The binder covered a surface of a DUF2777 domain-containing protein from Bacillales where two helices lie beside an exposed strand. The target sequence, possibly one domain of the protein, was: MNRQQRTKLYEFQTRAFTLGTVECINEQWVFFDEETEEASILDEFLHQEIEVLRYKRWKKGVLFENGRIGLADEVISLKNQDSIRMKKHLTFSLERLLDEVNDDAFYQFVTTLNSLQFSIFDCIYCYNHLNFLNDSERKNGVNFIVFDNQECICNVQHHFCYYEKKSDRFEFTLNTGKRLVIEKITPS

The starting design was a 67-residue minibinder: EEIFTVPLDDDDEDFEVRVRKIEDGVYEFTVGGTTYRVRIDGDDPELLADLAYQFAIFFRLFDIEED

The two are predicted to dock like this:
């Protein structure tokens, strides 16, 4: 999986962006998060990639001071009530785990997670045991990952057995009592 | 056995996901020549359909083979 495909996949995930509106209050720009309804100082996002909605299209740029956005060939100013969005980042432990698993494990994990109405950006806890197994030709253990989609919580147990060939099993348990176990059947 | 067909780009044929019930709560999904065993608690046909759809969509988004 190349970097372009990874970027498309992350943008395909629900809740991949922090979305909200901006307003200048007392000469300071404030960001109002649409999901959490929390307000924050827009300067917390200085120098990060940001998108602003213009004519029904998202325009990509970088946030500068005083409510300005540096686009590819111009600088524009934010207006009160402008809609903006910023790409979310995965938690560090989850990002490392996704880099360590092979494509089949990545596929099993993310497709199942999404079918249960969770996004990889819903992760609130990740214990990456696999990452602690240095210099081992044989890696065996369990990772624990917890997701919260604001409606329910999903606990994932990732059983990995990496001896001569990689074997992964994912157990999803929702706080509603629903369970799902997935593993690859190869080759018979 | 149910077959889920998801339209792909005009260049590709519809992507097929086969779902076979092995026993109560145990299903096998065949996607792109690979088979995954899925165990769920209880009868949840909506979840099975969602899972098949997500398998197909994910394959549509990926081209992991490079020439």
């Amino acid at each position: 999986m190349n970097r372009q495909q990874r970027t498309k996949l992350y943008e395909f995930q629900t809740r991949a962006f922090t979305l909200g509106t901006v307003e200048c209050i007392n000469e300071q720009w404030v960001f109002f998060d649409e999901e959490t309804e929390e307000a924050s100082i827009l300067d917390e996002f200085l120098h990060q990639e940001i998108e602003v909605l213009r004519y029904k299209r998202w325009k990509k740029g970088v946030l500068f001071e005083n409510g300005r956005i540096g686009l590819a060939d111009e600088v524009i100013s934010l207006k009160n009530q402008d809609s903006i969005r910023m790409k979310k980042h995965l938690t560090f432990s989850l990002e490392r785990l996704l880099d360590e698993v092979n494509d089949d494990a990545f596929y099993q994990f993310v497709t199942t997670l999404n079918s249960l109405q969770f996004s990889i950006f819903d992760c609130i806890y990740c214990y990456n045991h696999l990452n602690f197994l240095n210099d081992s030709e044989r890696k065996n253990g369990v990772n624990f990952i917890v997701f919260d989609n604001q409606e329910c919580i999903c606990n994932v147990q990732h059983h990995f057995c990496y001896y001569e060939k990689k074997s992964d099993r994912f157990e999803f348990t929702l706080n509603t009592g629903k369970r799902l176990v997935i593993e690859k059947i190869t080759p018979s | 056995e149910e077959i889920f067909t998801v339209p792909l780009d005009d260049d590709d044929e519809d992507f097929e996901v086969r779902v076979r019930k092995i026993e109560d709560g145990v299903y096998e999904f065949t996607v792109g020549g690979t088979t995954y065993r899925v165990r769920i608690d209880g009868d949840d046909p909506e979840l099975l359909a969602d899972l098949a759809y997500q398998f197909a969509i994910f394959f549509r988004l990926f081209d992991i083979e490079e020439d």

Its fourth strand paired with the target's strand, and its helix lay across the target's helices. All structures and binding effects described here were computed, not measured. Each candidate was compared with the parent, the best design so far, and its changes were carried forward only if it became the new parent. Binder residues discussed below lie between positions 28 and 67; those numbered lower or higher belong to the target.

The first candidate combined Y36L, D63E and E66Q. Tyr36, on the binder's strand, packed against the target's Tyr107, Gln108, Ile182 and Lys184, while the two helix residues had no steady contact. Predicted affinity was lower. Leu36 kept three partners but lost Tyr107, suggesting that leucine was too short to bridge the target's strand and helix.

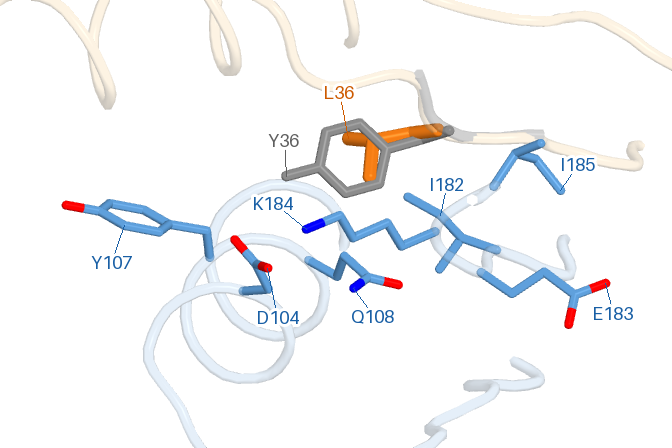
Y36L near target Tyr107, Gln108, Ile182 and Lys184, with the old side chain gray, the new one orange and target residues blue. In every panel, a dashed line is a polar contact in that particular model; the discussion ignores those that don't recur across predictions.

D50H, Q54T and F55W all fell in the binder's helix. Asp50 grazed Ser115 and Gln117, Gln54 lay against Asn114 and Ser115, and Phe55 contacted Tyr107, Thr111 and Ile182. The set was predicted to destabilize the complex greatly. Trp55 hydrogen-bonded to Thr111 but stopped packing against Tyr107, and Thr54 traded Asn114 for Thr111. The bulky indole may have fitted poorly, and threonine tends to weaken helices.

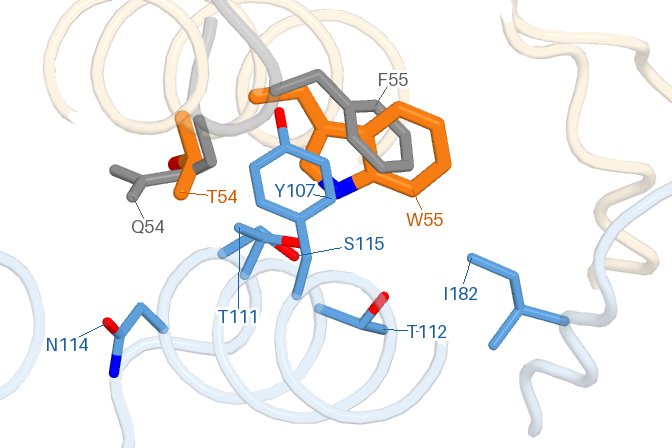
F55W and Q54T among target Tyr107, Thr111, Asn114, Ser115 and Ile182.

Next came R39F, F58V and L61V. Arg39 made a backbone hydrogen bond to Val181; on the helix, Phe58 touched Leu9, Tyr107, Val110 and Thr111, and Leu61 touched Phe12. Predicted affinity was about the same. Val58 retained only Leu9 and Tyr107, and Val61 lost its partner. New packing, including Phe39 against Val181, may have compensated.

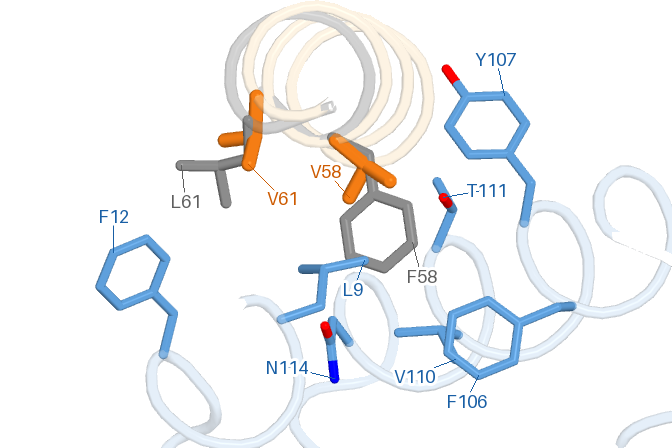
F58V and L61V facing target Leu9, Phe12, Tyr107, Val110 and Thr111.

V38K replaced a strand valine resting on the target's Leu180 and Ile182, alongside D50Y at the rim and D63N away from the contacts. This candidate scored far below the parent, and no reliable binding arrangement emerged. A charge forced against two hydrophobic side chains was the likeliest cause.

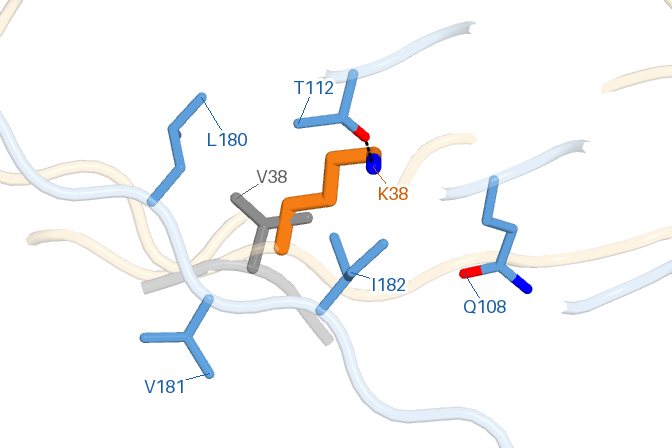
V38K beside target Leu180 and Ile182.

Q54A, F58M and L61K altered successive helix turns, where the old residues met Asn114 and Ser115, the patch around Leu9 and Tyr107, and Phe12, respectively. Together they were expected to enhance affinity, and the candidate became the parent. Ala54 kept Ser115, Met58 kept Leu9, Tyr107 and Thr111, and Lys61 still lay against Phe12. Elsewhere, binder Phe62 reached Phe12, Ile64 reached Tyr107, and Asp67 formed a salt bridge with Lys184. Smaller or more flexible side chains may have let the helix settle better.

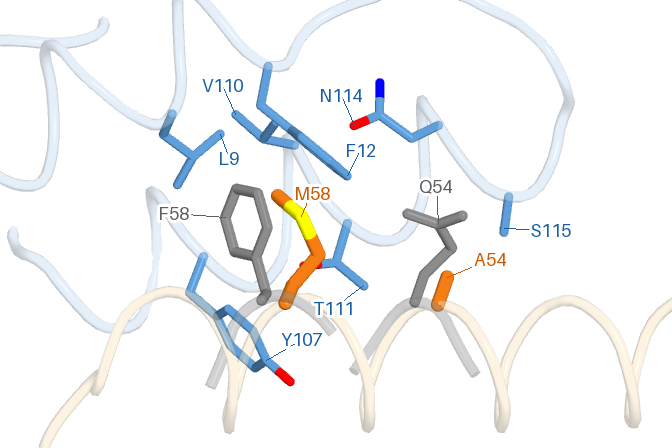
F58M and Q54A with target Leu9, Tyr107, Thr111, Asn114 and Ser115.

On this parent, R39Y, D50E and F62W were tried. Arg39 still paired with Val181, Asp50 skimmed Ser115, and Phe62 packed against Lys8, Leu9 and Phe12, with a backbone hydrogen bond to Gln5. The candidate scored level with the parent. Tyr39 added Val181 packing and a hydrogen bond to Glu183, while Trp62 shifted toward Met1, Asp103, Phe106 and Tyr107. Those gains were perhaps offset as binder Ile40 left Leu180, and Met58 and Ile64 left Tyr107.

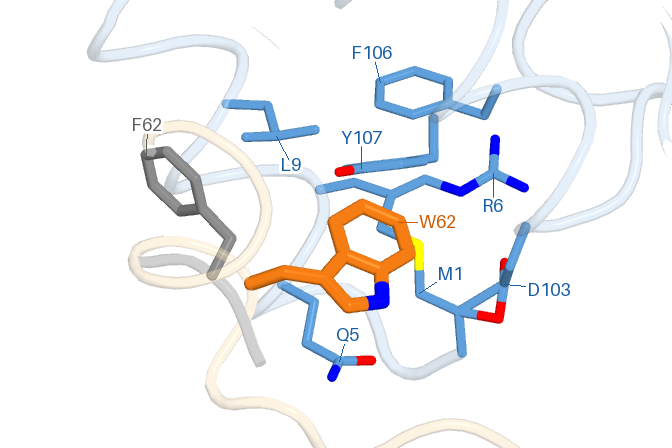
F62W among target Met1, Gln5, Leu9, Asp103, Phe106 and Tyr107.

Another candidate carried V38E, D41K and L51T. Val38 sat on Leu180 and Ile182, the loop residue Asp41 brushed Gly177 and Arg179, and Leu51 in the helix packed against Thr112. Predicted affinity was far lower, and the binder could not be placed with confidence. Both charges had now fared badly at position 38, consistent with a site needing a nonpolar side chain, although the loss of Leu51 may have contributed.

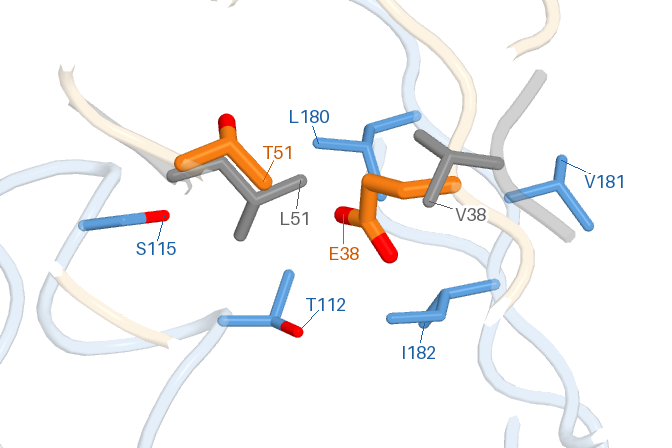
V38E and L51T laid onto the earlier design's pose, near target Thr112, Leu180 and Ile182.

V31I, R37E and F55I followed. Val31, on the third strand, had no lasting contact; Arg37 made backbone hydrogen bonding and a salt bridge with Glu183 and touched Ile185; Phe55 packed against Thr111 and Ile182. These changes were expected to reduce affinity. Glu37 preserved the strand pairing but put like charges together, a probable penalty. Ile55 showed only a backbone hydrogen bond to Tyr107.

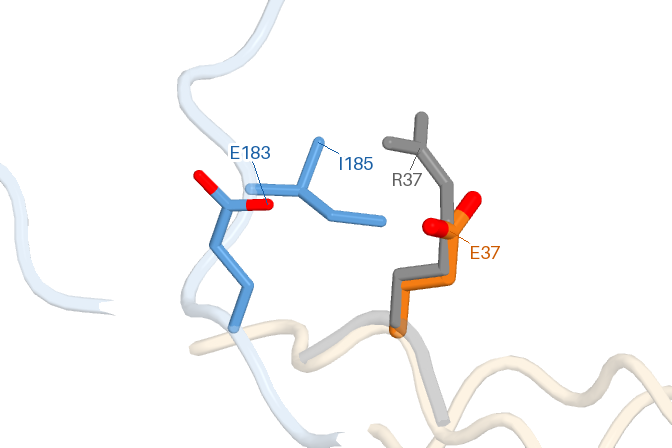
R37E next to target Glu183 and Ile185.

V38F enlarged the residue over Leu180 and Ile182, A56S altered a helix position without steady contacts, and F62Y added a hydroxyl to the ring near Lys8, Leu9 and Phe12. The result scored below the parent. Phe38 kept both partners, Ser56 only grazed Tyr107, and Tyr62 lost Leu9 and the bond to Gln5. Binder Leu47 and Ala54 also left Leu180 and Ser115, so the larger residues may have displaced the helix.

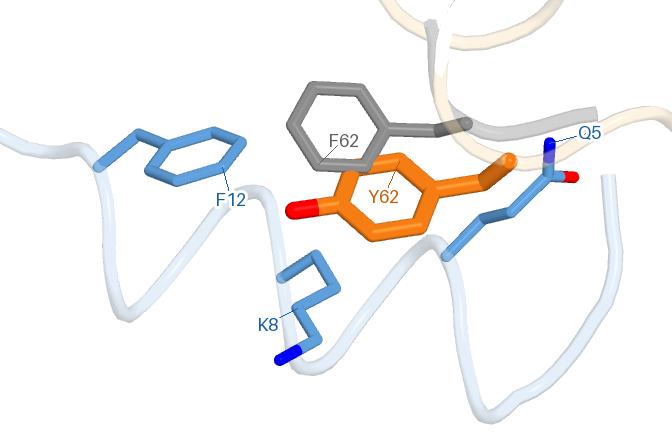
F62Y near target Gln5, Lys8 and Phe12, with the old binder laid onto the new pose.

T35Y, Y36L and F59I were then combined. Thr35 paired with Ile185 through its backbone and packed against it. Tyr36 hydrogen-bonded to Asp104 and touched Gln108 and Ile182 through Lys184, while Phe59 in the helix had no steady partner. A large destabilization of the complex was predicted, with no dependable pose. Both Leu36 candidates had fallen behind, which pointed to a role for the tyrosine without isolating it.

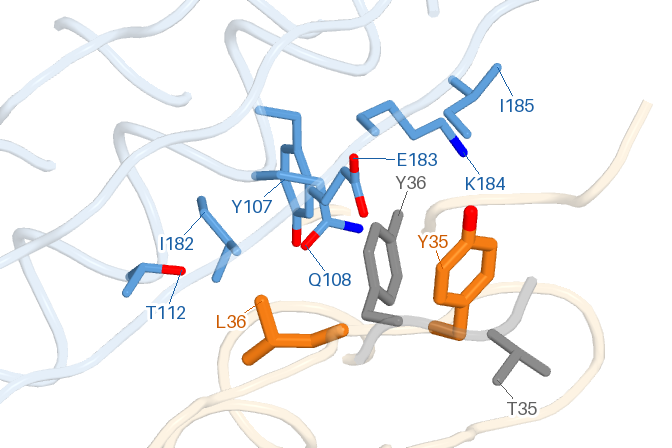
Y36L and T35Y near target Tyr107, Gln108, Ile182, Lys184 and Ile185.

With T35V, R39M and I64E, the affected residues were those pairing with Ile185 and Val181 and a helix isoleucine touching Tyr107. Predicted affinity was essentially unchanged. Both strand positions kept their backbone bonds; Val35 lost Ile185 packing, Met39 gained Val181 packing, and Glu64 had no steady contact. The salt bridge from binder Asp67 also disappeared. The preserved strand pairing probably mattered more than these side chains.

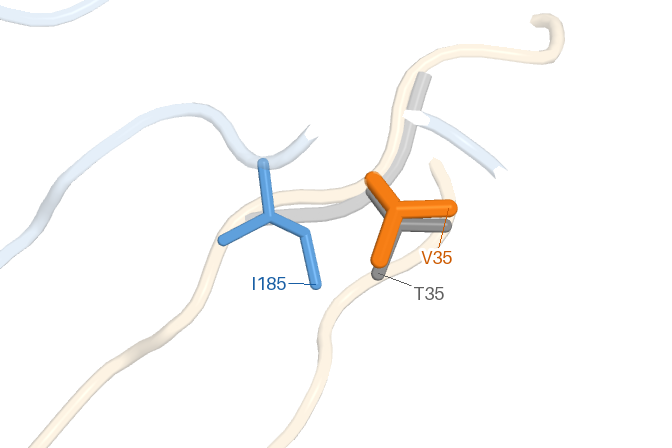
T35V beside target Ile185.

L51T, F59V and D67Q replaced the leucine against Thr112, a phenylalanine without steady target contact, and the terminal aspartate paired with Lys184. They were predicted to destabilize the complex. Thr51 touched Leu180 instead, Val59 hardly reached Tyr107, Gln67 lost the salt bridge, and binder Lys61 left Phe12. Two β-branched residues may have weakened the helix or its packing within the binder.

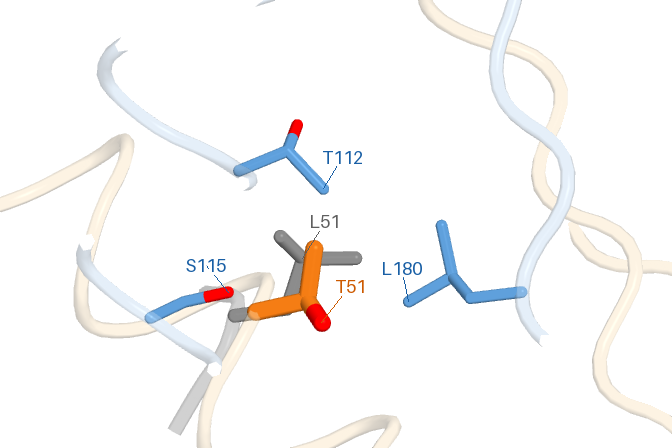
L51T with target Thr112, Ser115 and Leu180.

The next candidate held D41M, F55G and M58L. Asp41 lay at the edge of Gly177 and Arg179, Phe55 covered Thr111 and Ile182, and Met58 met Leu9, Tyr107 and Thr111. Predicted affinity fell. Met41 gained a backbone bond and packing with Arg179, and Leu58 added Val110, but Gly55 offered only a backbone bond to Tyr107. Glycine probably left a cavity and loosened the helix, outweighing the added contacts.

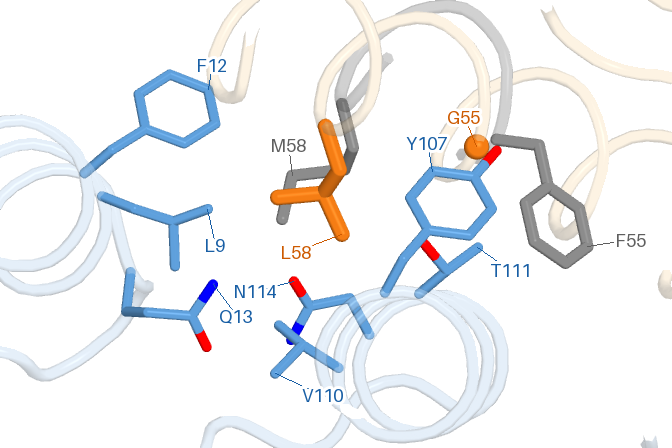
M58L and F55G facing target Leu9, Tyr107, Val110 and Thr111.

F55V, F59M and D67E again changed the ring over Thr111 and Ile182, the noncontacting Phe59, and the partner of Lys184. This combination was expected to reduce affinity sharply. Val55 kept only Thr111, Met59 found no partner, and Glu67 merely brushed Asp103. Valine may have been too short and too poor a helix former, though the contacts did not explain the size of the drop.

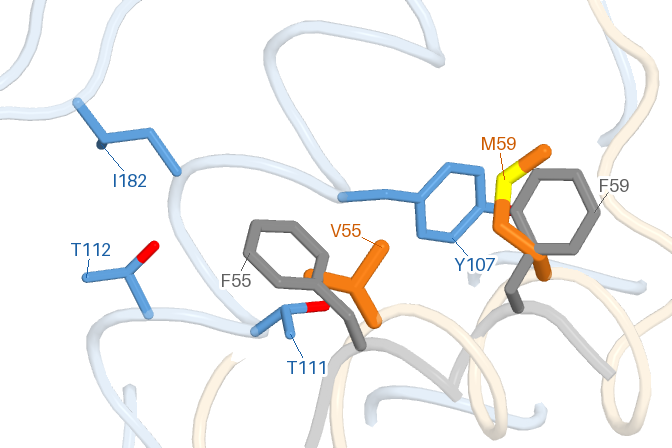
F55V and F59M near target Tyr107, Thr111 and Ile182.

E28I, R39T and F55M replaced a third-strand glutamate touching Ile185, the arginine paired with Val181, and the same ring over Thr111 and Ile182. The candidate scored above the parent and took its place. Ile28 made only faint contact with Ile185, and Thr39 kept the backbone bond. Met55 gave up both old partners for packing and a backbone bond with Tyr107. Threonine favors strands, and methionine is flexible and favors helices, so better local fit was plausible, but no single change could be credited.

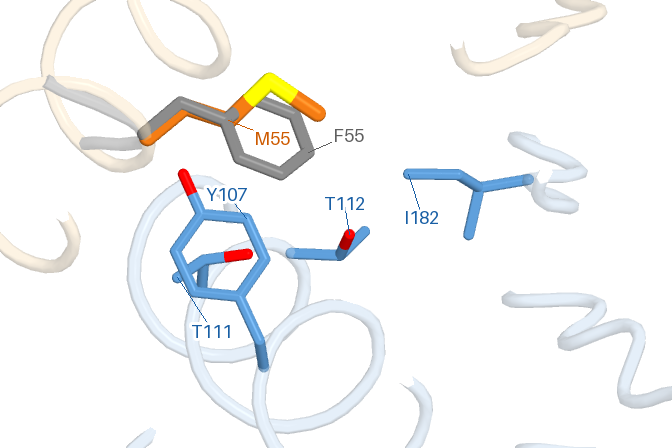
F55M among target Tyr107, Thr111 and Ile182.

From there, T35Q, F62I and E65L were tested. Thr35 paired with Ile185, Phe62 touched Leu9 and Phe12, and Glu65, near the helix end, sat close to the like-charged Asp103. Predicted affinity was higher, making this the new parent. Gln35 kept the threonine's contacts, and Ile62 packed against Met1, Leu9 and Tyr107. Leu65 lay against Gln5, Lys8 and Leu9 and made a backbone bond to Gln5. Extending the nonpolar face probably helped, even though binder Glu66 now approached Asp103.

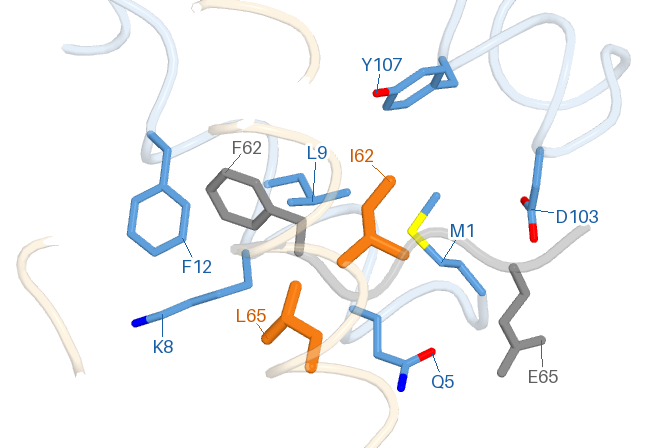
F62I and E65L with target Met1, Gln5, Lys8, Leu9, Asp103 and Tyr107.

Q35V, M58Q and E66A changed the glutamine on Ile185, the methionine against Leu9, Tyr107 and Thr111, and that glutamate near Asp103. The changes were expected to reduce affinity. Val35 kept its contacts and Ala66 removed the like-charge pair. Gln58 hydrogen-bonded to Asn114 but lost Tyr107, and binder Leu65 lost its bond to Gln5. An amide in a largely nonpolar patch was the likeliest cost.

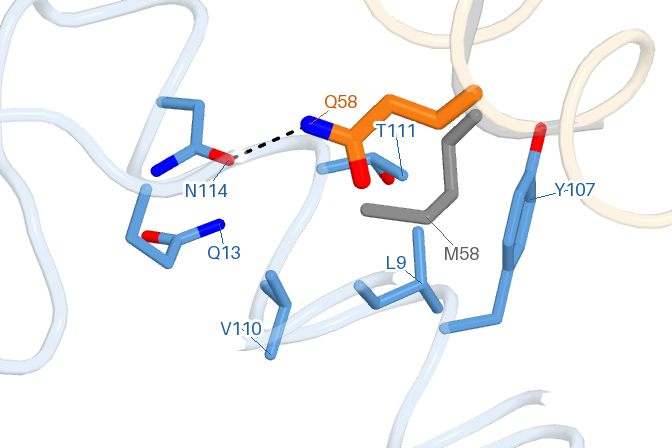
M58Q near target Leu9, Tyr107, Thr111 and Asn114.

The best design was therefore the parent that introduced T35Q, F62I and E65L, which also carried E28I, R39T, Q54A, F55M, F58M and L61K. It scored far above the start, with a confidently predicted interface. Its sequence was: EEIFTVPLDDDDEDFEVRVRKIEDGVYIFTVGGTQYRVTIDGDDPELLADLAYAMAIMFRKIDILED

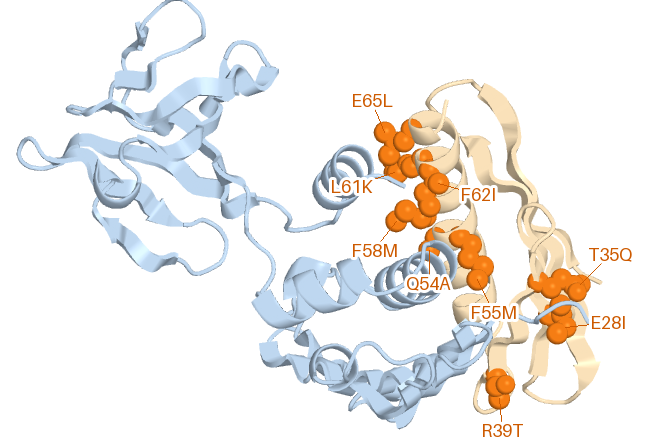
The final complex, with the target pale blue, the binder pale orange and side chains that differ from the start as orange spheres.

The predictions favored a binder strand whose backbone at positions 35, 37 and 39 paired with the target's Ile185, Glu183 and Val181. Side chains at 35 and 39 could vary, while arginine at 37 complemented Glu183. Tyrosine at 36 bridged the target's strand and helix, and a compact hydrophobic residue at 38 suited Leu180 and Ile182.

Along the binder's helix, they favored leucine at 51 against Thr112, alanine at 54 against Thr111 and Ser115, and flexible methionines at 55 and 58 around Tyr107. Phe59, retained in every parent, also came to touch Tyr107. Lysine at 61 lay on Phe12, and aliphatic residues at 62 and 65 covered the area around Leu9.

Since changes always came in groups, the features to avoid were inferences too: charge or a large ring at 38, leucine at 36, an acid at 37, threonine at 51, glutamine at 58, replacement of Phe59, and glycine, tryptophan or β-branched residues at 55. Overall, the predictions favored intact strand pairing beside a well-formed, mostly nonpolar helix face, and extra contacts alone did not ensure higher predicted affinity.